The starting design is a 122-residue nanobody (VHH) against a DUF2187 domain-containing protein from Ligilactobacillus.

Target: MKALDVYYLAFKDVTCVTVPSLKFKVGQKIKDSQGDIFEIKSLSTFSGLKARKDVVNLIVQGKFEGDTVNLVEL

Starting nanobody: QVQLVESGGGLVQAGGSLRLSCAASGLTVSNYALGWFRQAPGKEREFVAAILLYGILDYADSVKGRFTISRDNSKNTQYLQMNSLKPEDTAVYYCAADRFVRTSSGRSAVYWGQGTQVTVSS

Here is the predicted structure of the unmutated complex.
């Protein structure tokens, strides 16, 4: 699927990947545009009365390339 | 010119509280990931707390439940509230700001404060 945002943060060496899907869980693996595999270390959602409920922010360790997110099947 | 200026460090007894402040100039804190790191003598700098994209909060396991990171956009300042302090929390505390970059472009720019000493006595 296509991510809404993909941002890298150097001070923690993590990438924030925002996706319009609630099916992701901590511990699952995702694949970037280069075929590299990343483990989902944390999730968060937006909060508040007007928060989008169909969007999840995935945190992965390392630099996730591109805006294409594929869940890796076991 | 980017500056991060830390304040609020000092000597405190175990079980006590301190609030660290980090005032920013030359950048707008709402456009940055914000963080606190610490370094004890003879040890490597370690992560303490961060505010990531979209207000996502992240804490080191050793400080969860005791420390709270926050920011005040109107004052262009981030804070670290430290409660239930322990002698092992003794360190120089550094604030940081990291610019959000798309992974395919842009150069990362991490800015650091000068550090403030926190000493927790038993």
């Amino acid at each position: 699927m296509k991510a809404l945002d993909v941002y890298y943060l150097a001070f923690k060496d993590v990438t924030c990947v925002t996706v319009p899907s609630l099916k992701f869980k901590v511990g699952q693996k995702i694949k970037d545009s280069q075929g590299d595999i990343f483990e989902i270390k944390s999730l968060s959602t937006f909060s508040g009365l007007k928060a989008r409920k169909d969007v999840v922010n995935l945190i992965v360790q390392g630099k996730f390339e591109g805006d294409t997110v594929n869940l890796v099947e076991l | 010119q980017v500056q991060l200026v830390e304040s609020g460090g000092g000597l405190v007894q175990a079980g006590g509280s301190l609030r660290l402040s980090c005032a920013a100039s030359g950048l707008t804190v709402s456009n940055y990931a914000l963080g606190w790191f610490r370094q004890a003598p003879g040890k490597e700098r370690e992560f303490v707390a961060a505010i990531l994209l979209y207000g996502i909060l992240d804490y080191a396991d050793s400080v969860k439940g005791r420390f709270t990171i926050s920011r005040d956009n109107s004052k262009n300042t981030q804070y670290l509230q430290m409660n239930s302090l322990k002698p092992e929390d003794t360190a120089v505390y550094y604030c940081a700001a990291d610019r959000f970059v798309r992974t395919s472009s842009g150069r990362s720019a991490v800015y650091w404060g000068q550090g403030t000493q926190v000493t927790v006595s038993s």

All structures and effects on binding here are computed predictions, not measurements. Numbering runs sequentially along each chain, with no antibody scheme applied.

The nanobody sits across several target strands and adjoining loops. Its A33, F37, A50, A96, D98 and V110 surround target loop residue F11, and D98 also hydrogen bonds to that loop's backbone. Beside it, target K12 rests against binder F47 and forms a salt bridge with binder D58. On the strands, target Y7 meets binder L53, F100 and R102, while target D5 pairs with binder Y54 and R102. Each mutant is built on the best design so far, called the parent.

## Mutant 1

The R99->E, S108->T mutant is predicted to bind about as well as the parent. Both CDR3 positions are peripheral: R99 grazes target Y8 and L9, and S108 grazes target A10. There may be little to lose here, though the mutant's placement is uncertain. The parent stays.

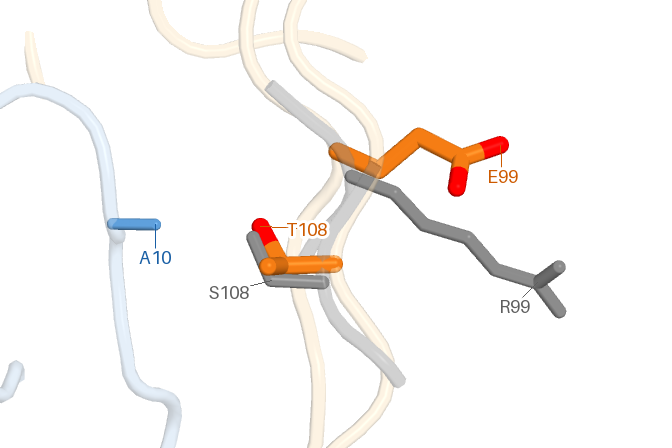
R99->E and S108->T near target A10, with old side chains in gray, new ones in orange and target residues in blue. Throughout, dashed lines are the polar contacts of just the one model drawn; the description keeps to bonds found in a majority of the models.

## Mutant 2

Y54->R with V101->W is computed to be unfavorable for binding. In CDR2, Y54 hydrogen bonds to target D5 and lies against target F46 and N57, while V101 in CDR3 pairs its backbone with that of target Y8. Arginine may replace the ring poorly, or tryptophan may crowd the strand, but no reliable pose shows which. Neither is kept.

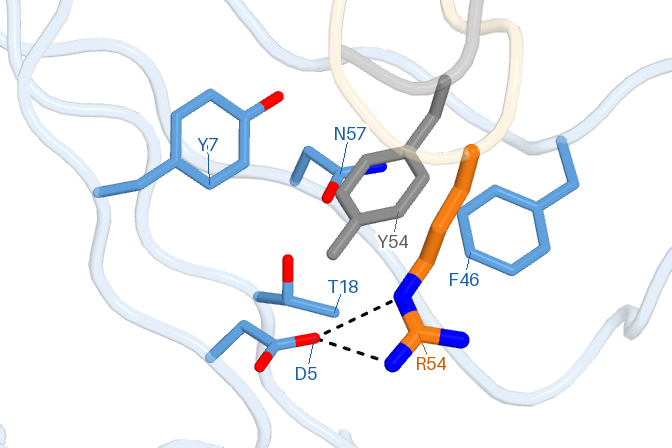
Y54->R among target D5, Y7, T18, F46 and N57.

## Mutant 3

Predicted binding after L53->I, F100->L and V101->I is on par with the parent's. Binder L53 touches target Y7 and C16, binder F100 covers target Y7 and L9, and binder V101 bonds through its backbone. The swaps keep all these positions hydrophobic, which may explain the tolerance, although the new contacts are unresolved. The parent is unchanged.

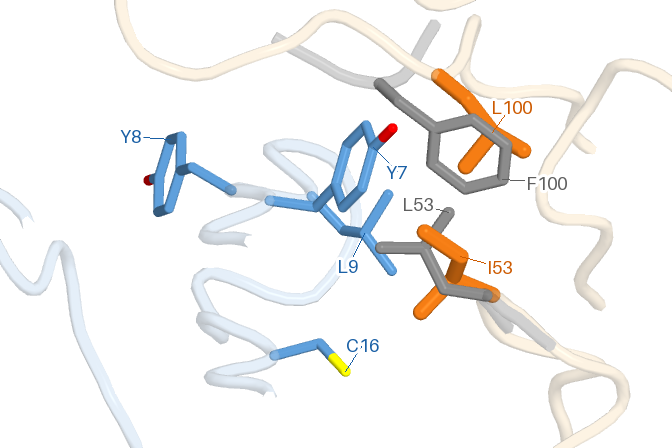
F100->L and L53->I beside target Y7, Y8, L9 and C16.

## Mutant 4

Engineered into the parent, L53->V and D98->E greatly tighten modelled binding. Binder V53 retains the contacts with target Y7 and C16. Binder E98, like the aspartate, lies against target L9, A10 and F11 and hydrogen bonds to the backbone of A10 and F11.

Further along CDR3, T103 gains packing against target V6 and Y7, while binder V101 loses its backbone bond to target Y8. Glutamate's extra methylene may let CDR3 resettle while holding the same anchor, but the valine could contribute too. This mutant becomes the parent.

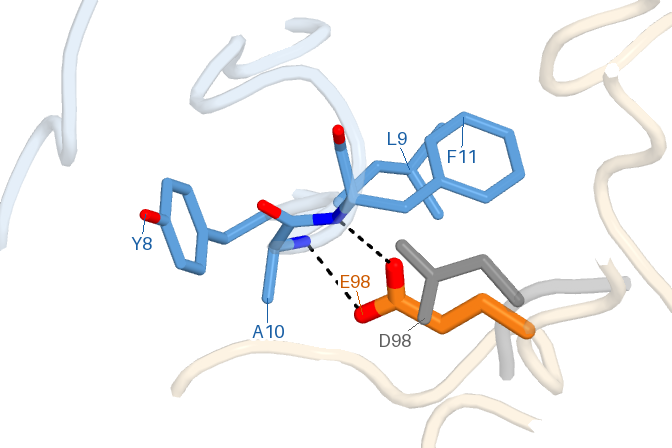
D98->E alongside target Y8, L9, A10 and F11.

## Mutant 5

The G35->P, Y54->F mutant is expected to bind far worse. Binder G35 just reaches target F11, and proline there could distort the backbone beneath that ring. Phenylalanine at binder position 54 lacks the hydroxyl that bonds to target D5. Either could be responsible, since the mutant has no dependable pose, and both are dropped.

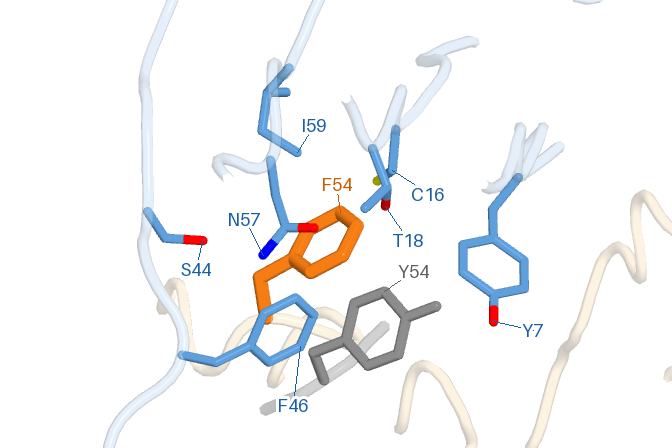
Y54->F with nearby target residues, including Y7, F46 and N57.

## Mutant 6

Together, D58->E, T103->S and S105->E are predicted to be favorable for binding. Binder E58 keeps the salt bridge and packing with target K12 and adds a hydrogen bond to target S42, plausibly through its longer reach.

Binder S103 keeps threonine's backbone pairing and packing with target V6 but gives up its packing on target Y7 and Y8. Binder R102 loses a hydrogen bond to target Y7, and binder position 105 has no stable contact either way. The new bond to target S42 is the clearest gain, though its effect is not isolated. All three mutations carry forward.

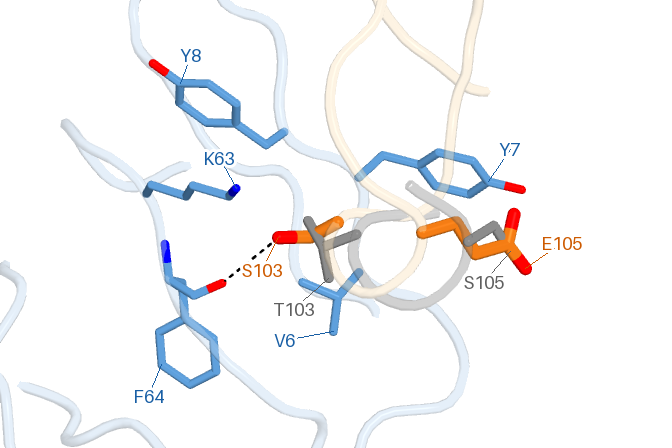
T103->S and S105->E near target V6, Y7, Y8, K63 and F64.

## Mutant 7

Computed binding after G35->Y, L52->P and R107->I is far worse than the parent's. Binder L52 packs against target L9 and F11, whereas binder G35 and R107 only brush target F11 and K63, respectively. The mutant cannot be placed reliably, but tyrosine may take up the room target F11 needs, and proline may bend CDR2. The parent stands.

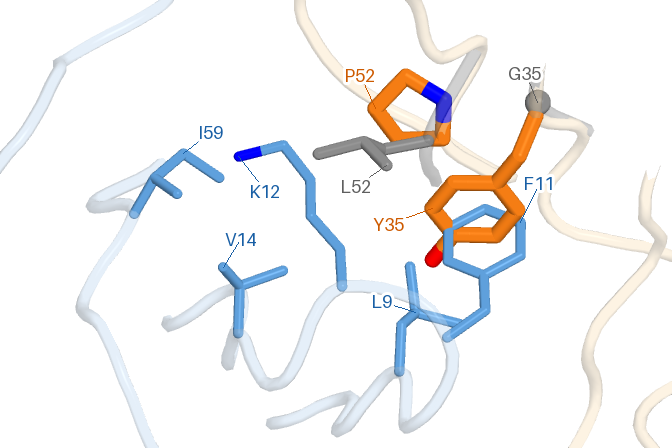
L52->P and G35->Y laid onto the parent's pose, near target L9, F11 and K12.

## Mutant 8

Introducing E98->L, V101->F and R102->S sharply loosens predicted binding. Leucine cannot make the hydrogen bonds from binder E98 to the backbone of target A10 and F11, and serine cannot replace the salt bridge from binder R102 to target D5. Binder V101 only skims target Y7 and Y8. The polar losses are a plausible cause, with no trustworthy pose to confirm it. The set is discarded.

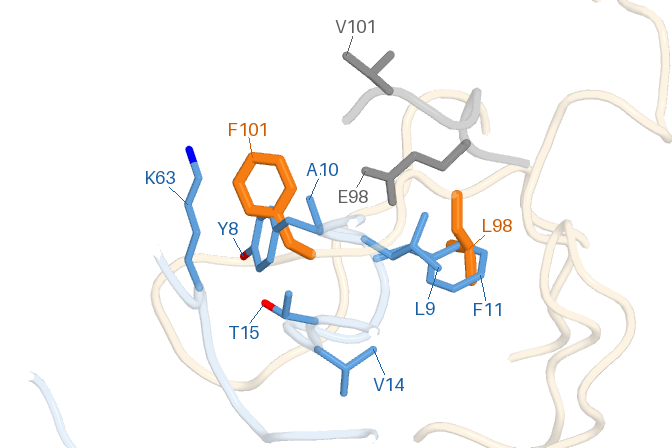
E98->L and V101->F overlaid on the parent's pose, near target Y8, L9, A10 and F11.

## Mutant 9

The Y54->N, E98->F mutant is modelled as binding far worse and is not kept. Asparagine probably cannot span target D5 and F46 as binder Y54 does. Phenylalanine offers the target's loop backbone no hydrogen bond acceptor in place of binder E98. Where the new side chains settle is unclear.

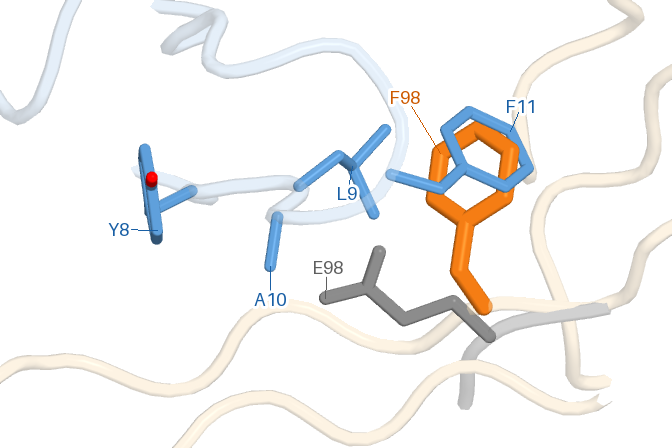
E98->F placed on the parent's pose beside target Y8, L9, A10 and F11.

## Mutant 10

Combining Y54->G, E98->D and R102->S is computed to be strongly unfavorable for binding. It removes the binder side chains that hold target D5, along with their packing on target F46 and Y7. Aspartate at binder position 98 reaches the target backbone in the starting design, so the other losses may matter more. The pose is too uncertain to tell, and the parent stays.

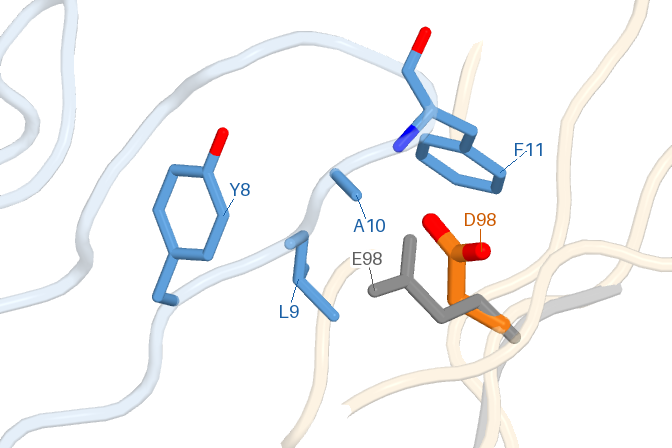
E98->D superimposed on the parent's pose, with target Y8, L9, A10 and F11.

## Mutant 11

Predicted binding after F100->L and A109->E is better than the parent's. Binder L100 stays on target Y7 but loses phenylalanine's contact with target L9, and binder position 109 makes no lasting contact before or after. Meanwhile, binder S103 gains hydrogen bonds to the backbone of target V6 and Y8.

The smaller leucine may let CDR3 lie closer along this strand. It brings no evident gain in mutant 3, however, so the benefit may depend on the surrounding residues or on A109->E. Both mutations enter the parent.

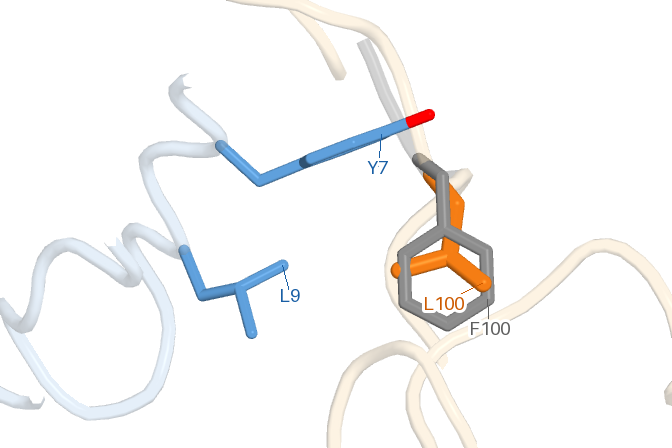
F100->L next to target Y7 and L9.

## Mutant 12

Built into the parent, V29->I and G55->D leave modelled binding about the same. Neither position 29 in CDR1 nor position 55 in CDR2 touches the target consistently, with the old residue or the new, which fits the lack of effect. Neither mutation is adopted.

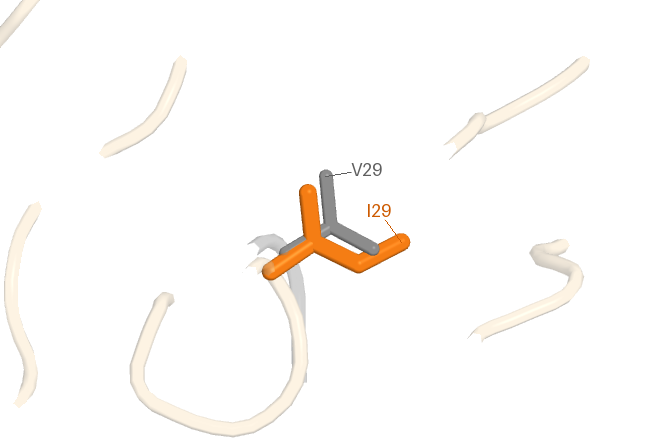
V29->I, with no target residue close enough to draw.

## Mutant 13

The A33->M, Y54->L, A96->L mutant is predicted to bind far worse. Both binder alanines line the space around target F11, and A33 also meets target L9, so larger side chains could overfill the pocket. Leucine also cannot supply the hydrogen bond from binder Y54 to target D5. No clear pose tests these ideas, and the set is dropped.

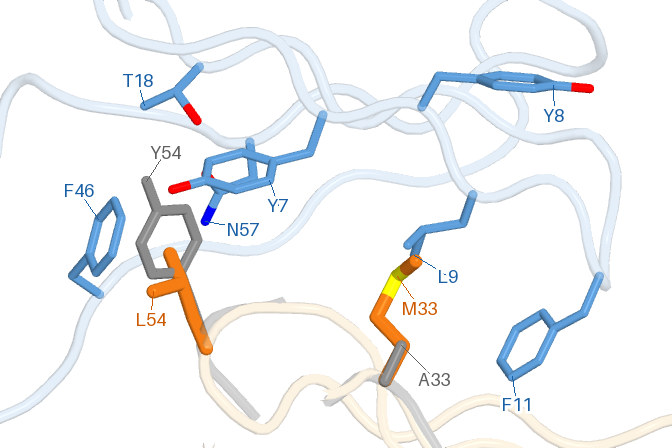
Y54->L and A33->M laid onto the parent's pose, near target Y7, L9, F11 and F46.

## Mutant 14

E58->L with R102->G is expected to be highly unfavorable for binding. Binder E58 engages target K12 and S42, and binder R102 engages target D5 and Y7. Neither replacement is charged, so lost salt bridges are a likely explanation, although the mutant's geometry is in doubt. The parent is retained.

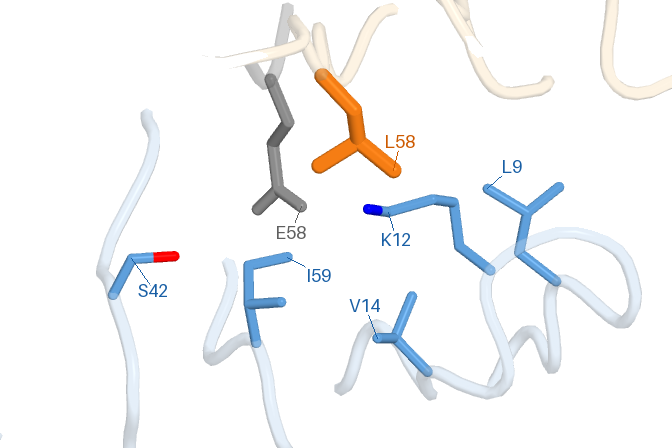
E58->L among target L9, K12, V14, S42 and I59.

## Mutant 15

Modelled binding after Y54->V, E98->G and L100->F is far worse than the parent's. Binder V54 has no steady hold on the target, and binder G98 merely grazes target L9 and F11, without the hydrogen bonds. Binder L52 trades target L9 and F11 for K12, and binder V53 leaves target Y7.

There are gains too: binder F100 spreads over target Y7, Y8, L9, V14 and C16, binder I56 meets target S42, and binder V101 regains its backbone bond to target Y8. These apparently cannot offset the lost anchors, and nothing carries forward.

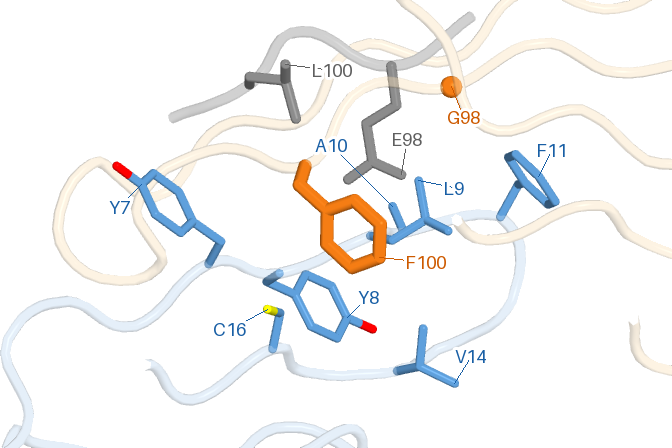
L100->F and E98->G with target Y7 through F11, V14 and C16.

## Mutant 16

Added to the parent, L100->Y and R102->P greatly weaken predicted binding. Both original residues rest on target Y7, and binder R102 also pairs with target D5. Proline removes that charge and may strain the backbone where binder S103 joins the target strand. The new arrangement is uncertain, and the pair is set aside.

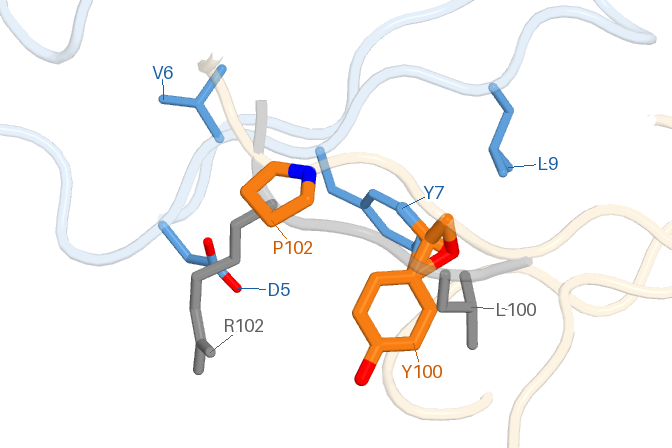
R102->P and L100->Y near target D5, V6, Y7 and L9.

## Mutant 17

The E58->D, L100->Y, E105->S mutant is computed to bind far worse. Binder D58 keeps the salt bridge to target K12 but loses the packing against it and the bond to target S42. Binder Y100 still touches target Y7, and binder position 105 remains without steady contact.

Binder S103 exchanges its hydrogen bonds to the backbone of target V6 and Y8 for bonding to that of target F64. Both the shorter acid and a CDR3 displaced by the larger ring may contribute. The parent stays.

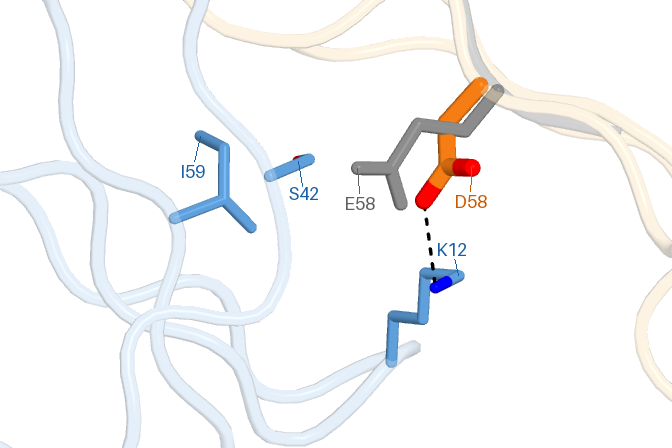
E58->D beside target K12, S42 and I59.

## Mutant 18

A96->Y with L100->M is predicted to be strongly unfavorable for binding. Binder Y96 still touches target F11, and binder F47 now does too, but binder A33 and E98 lose their packing on it. This suggests that tyrosine pushes the target ring from its seat. Binder M100 stays on target Y7, while binder S103 loses a hydrogen bond to the backbone of target V6. Neither mutation is kept.

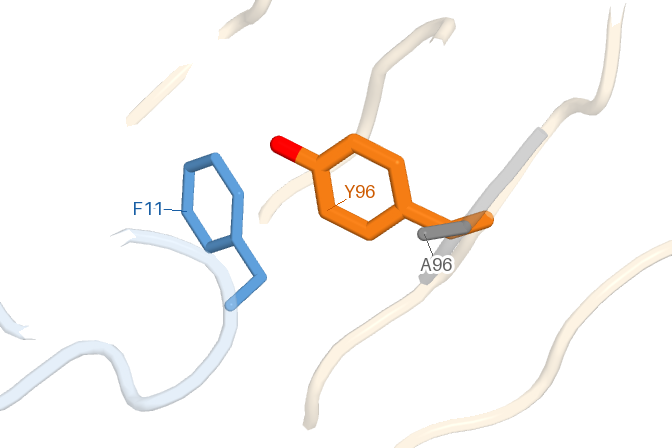
A96->Y against target F11.

## Mutant 19

Expected binding after E98->W, R102->W and S103->L is far worse than the parent's. These mutations remove the CDR3 carboxylate that holds the target's loop backbone, the charge facing target D5, and the hydroxyl that bonds to target V6 and Y8. Bulky, largely nonpolar groups probably suit those partners poorly, though no reliable pose emerges. The parent is unchanged.

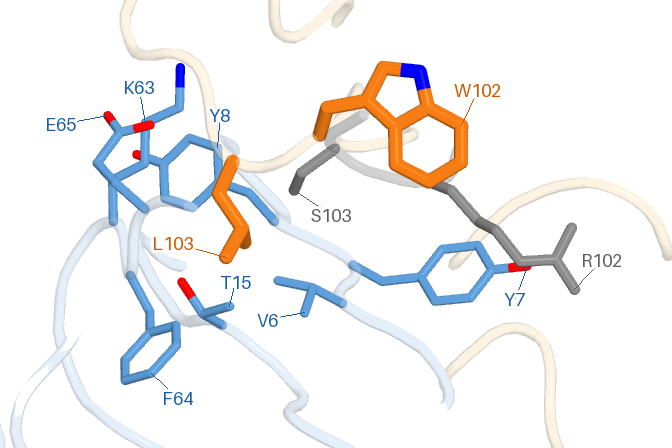
R102->W and S103->L overlaid on the parent's pose, near target V6, Y7, Y8, K63 and F64.

## Final design

The best design is mutant 11, which carries L53->V, D58->E, D98->E, F100->L, T103->S, S105->E and A109->E. It is predicted to bind far better than the starting nanobody, with moderate confidence in the modelled interface.

Final nanobody: QVQLVESGGGLVQAGGSLRLSCAASGLTVSNYALGWFRQAPGKEREFVAAILVYGILEYADSVKGRFTISRDNSKNTQYLQMNSLKPEDTAVYYCAAERLVRSSEGRSEVYWGQGTQVTVSS

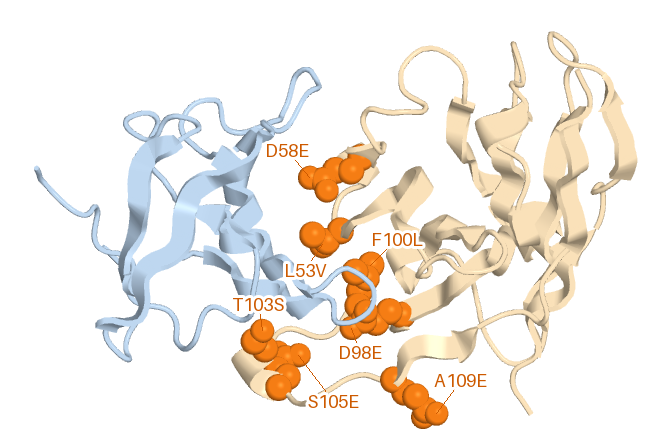
The final complex, with the target in pale blue, the binder in pale orange and side chains that differ from the start as orange spheres.

The predictions favor a hydrophobic pocket for target F11, built from binder A33, F37, A50, L52, A96 and V110, with positions 33, 35 and 96 kept small. Around it they favor acids with reach: binder E98 for the backbone of target A10 and F11, and binder E58 for target K12 and S42.

Along the strands, they favor binder Y54 and R102, which combine polar bonds to target D5 with packing on target F46 and Y7, respectively. Modest aliphatic side chains at binder positions 53 and 100 cover target Y7, and a serine at binder position 103 bonds to the backbone of target V6 and Y8.

Every mutant combines mutations, so these preferences for single positions are inferences. On that basis, the predictions favor avoiding bulk in the pocket, proline at the interface, an aromatic ring at binder position 100, and any replacement that strips the polar groups from binder positions 54, 58, 98 or 102.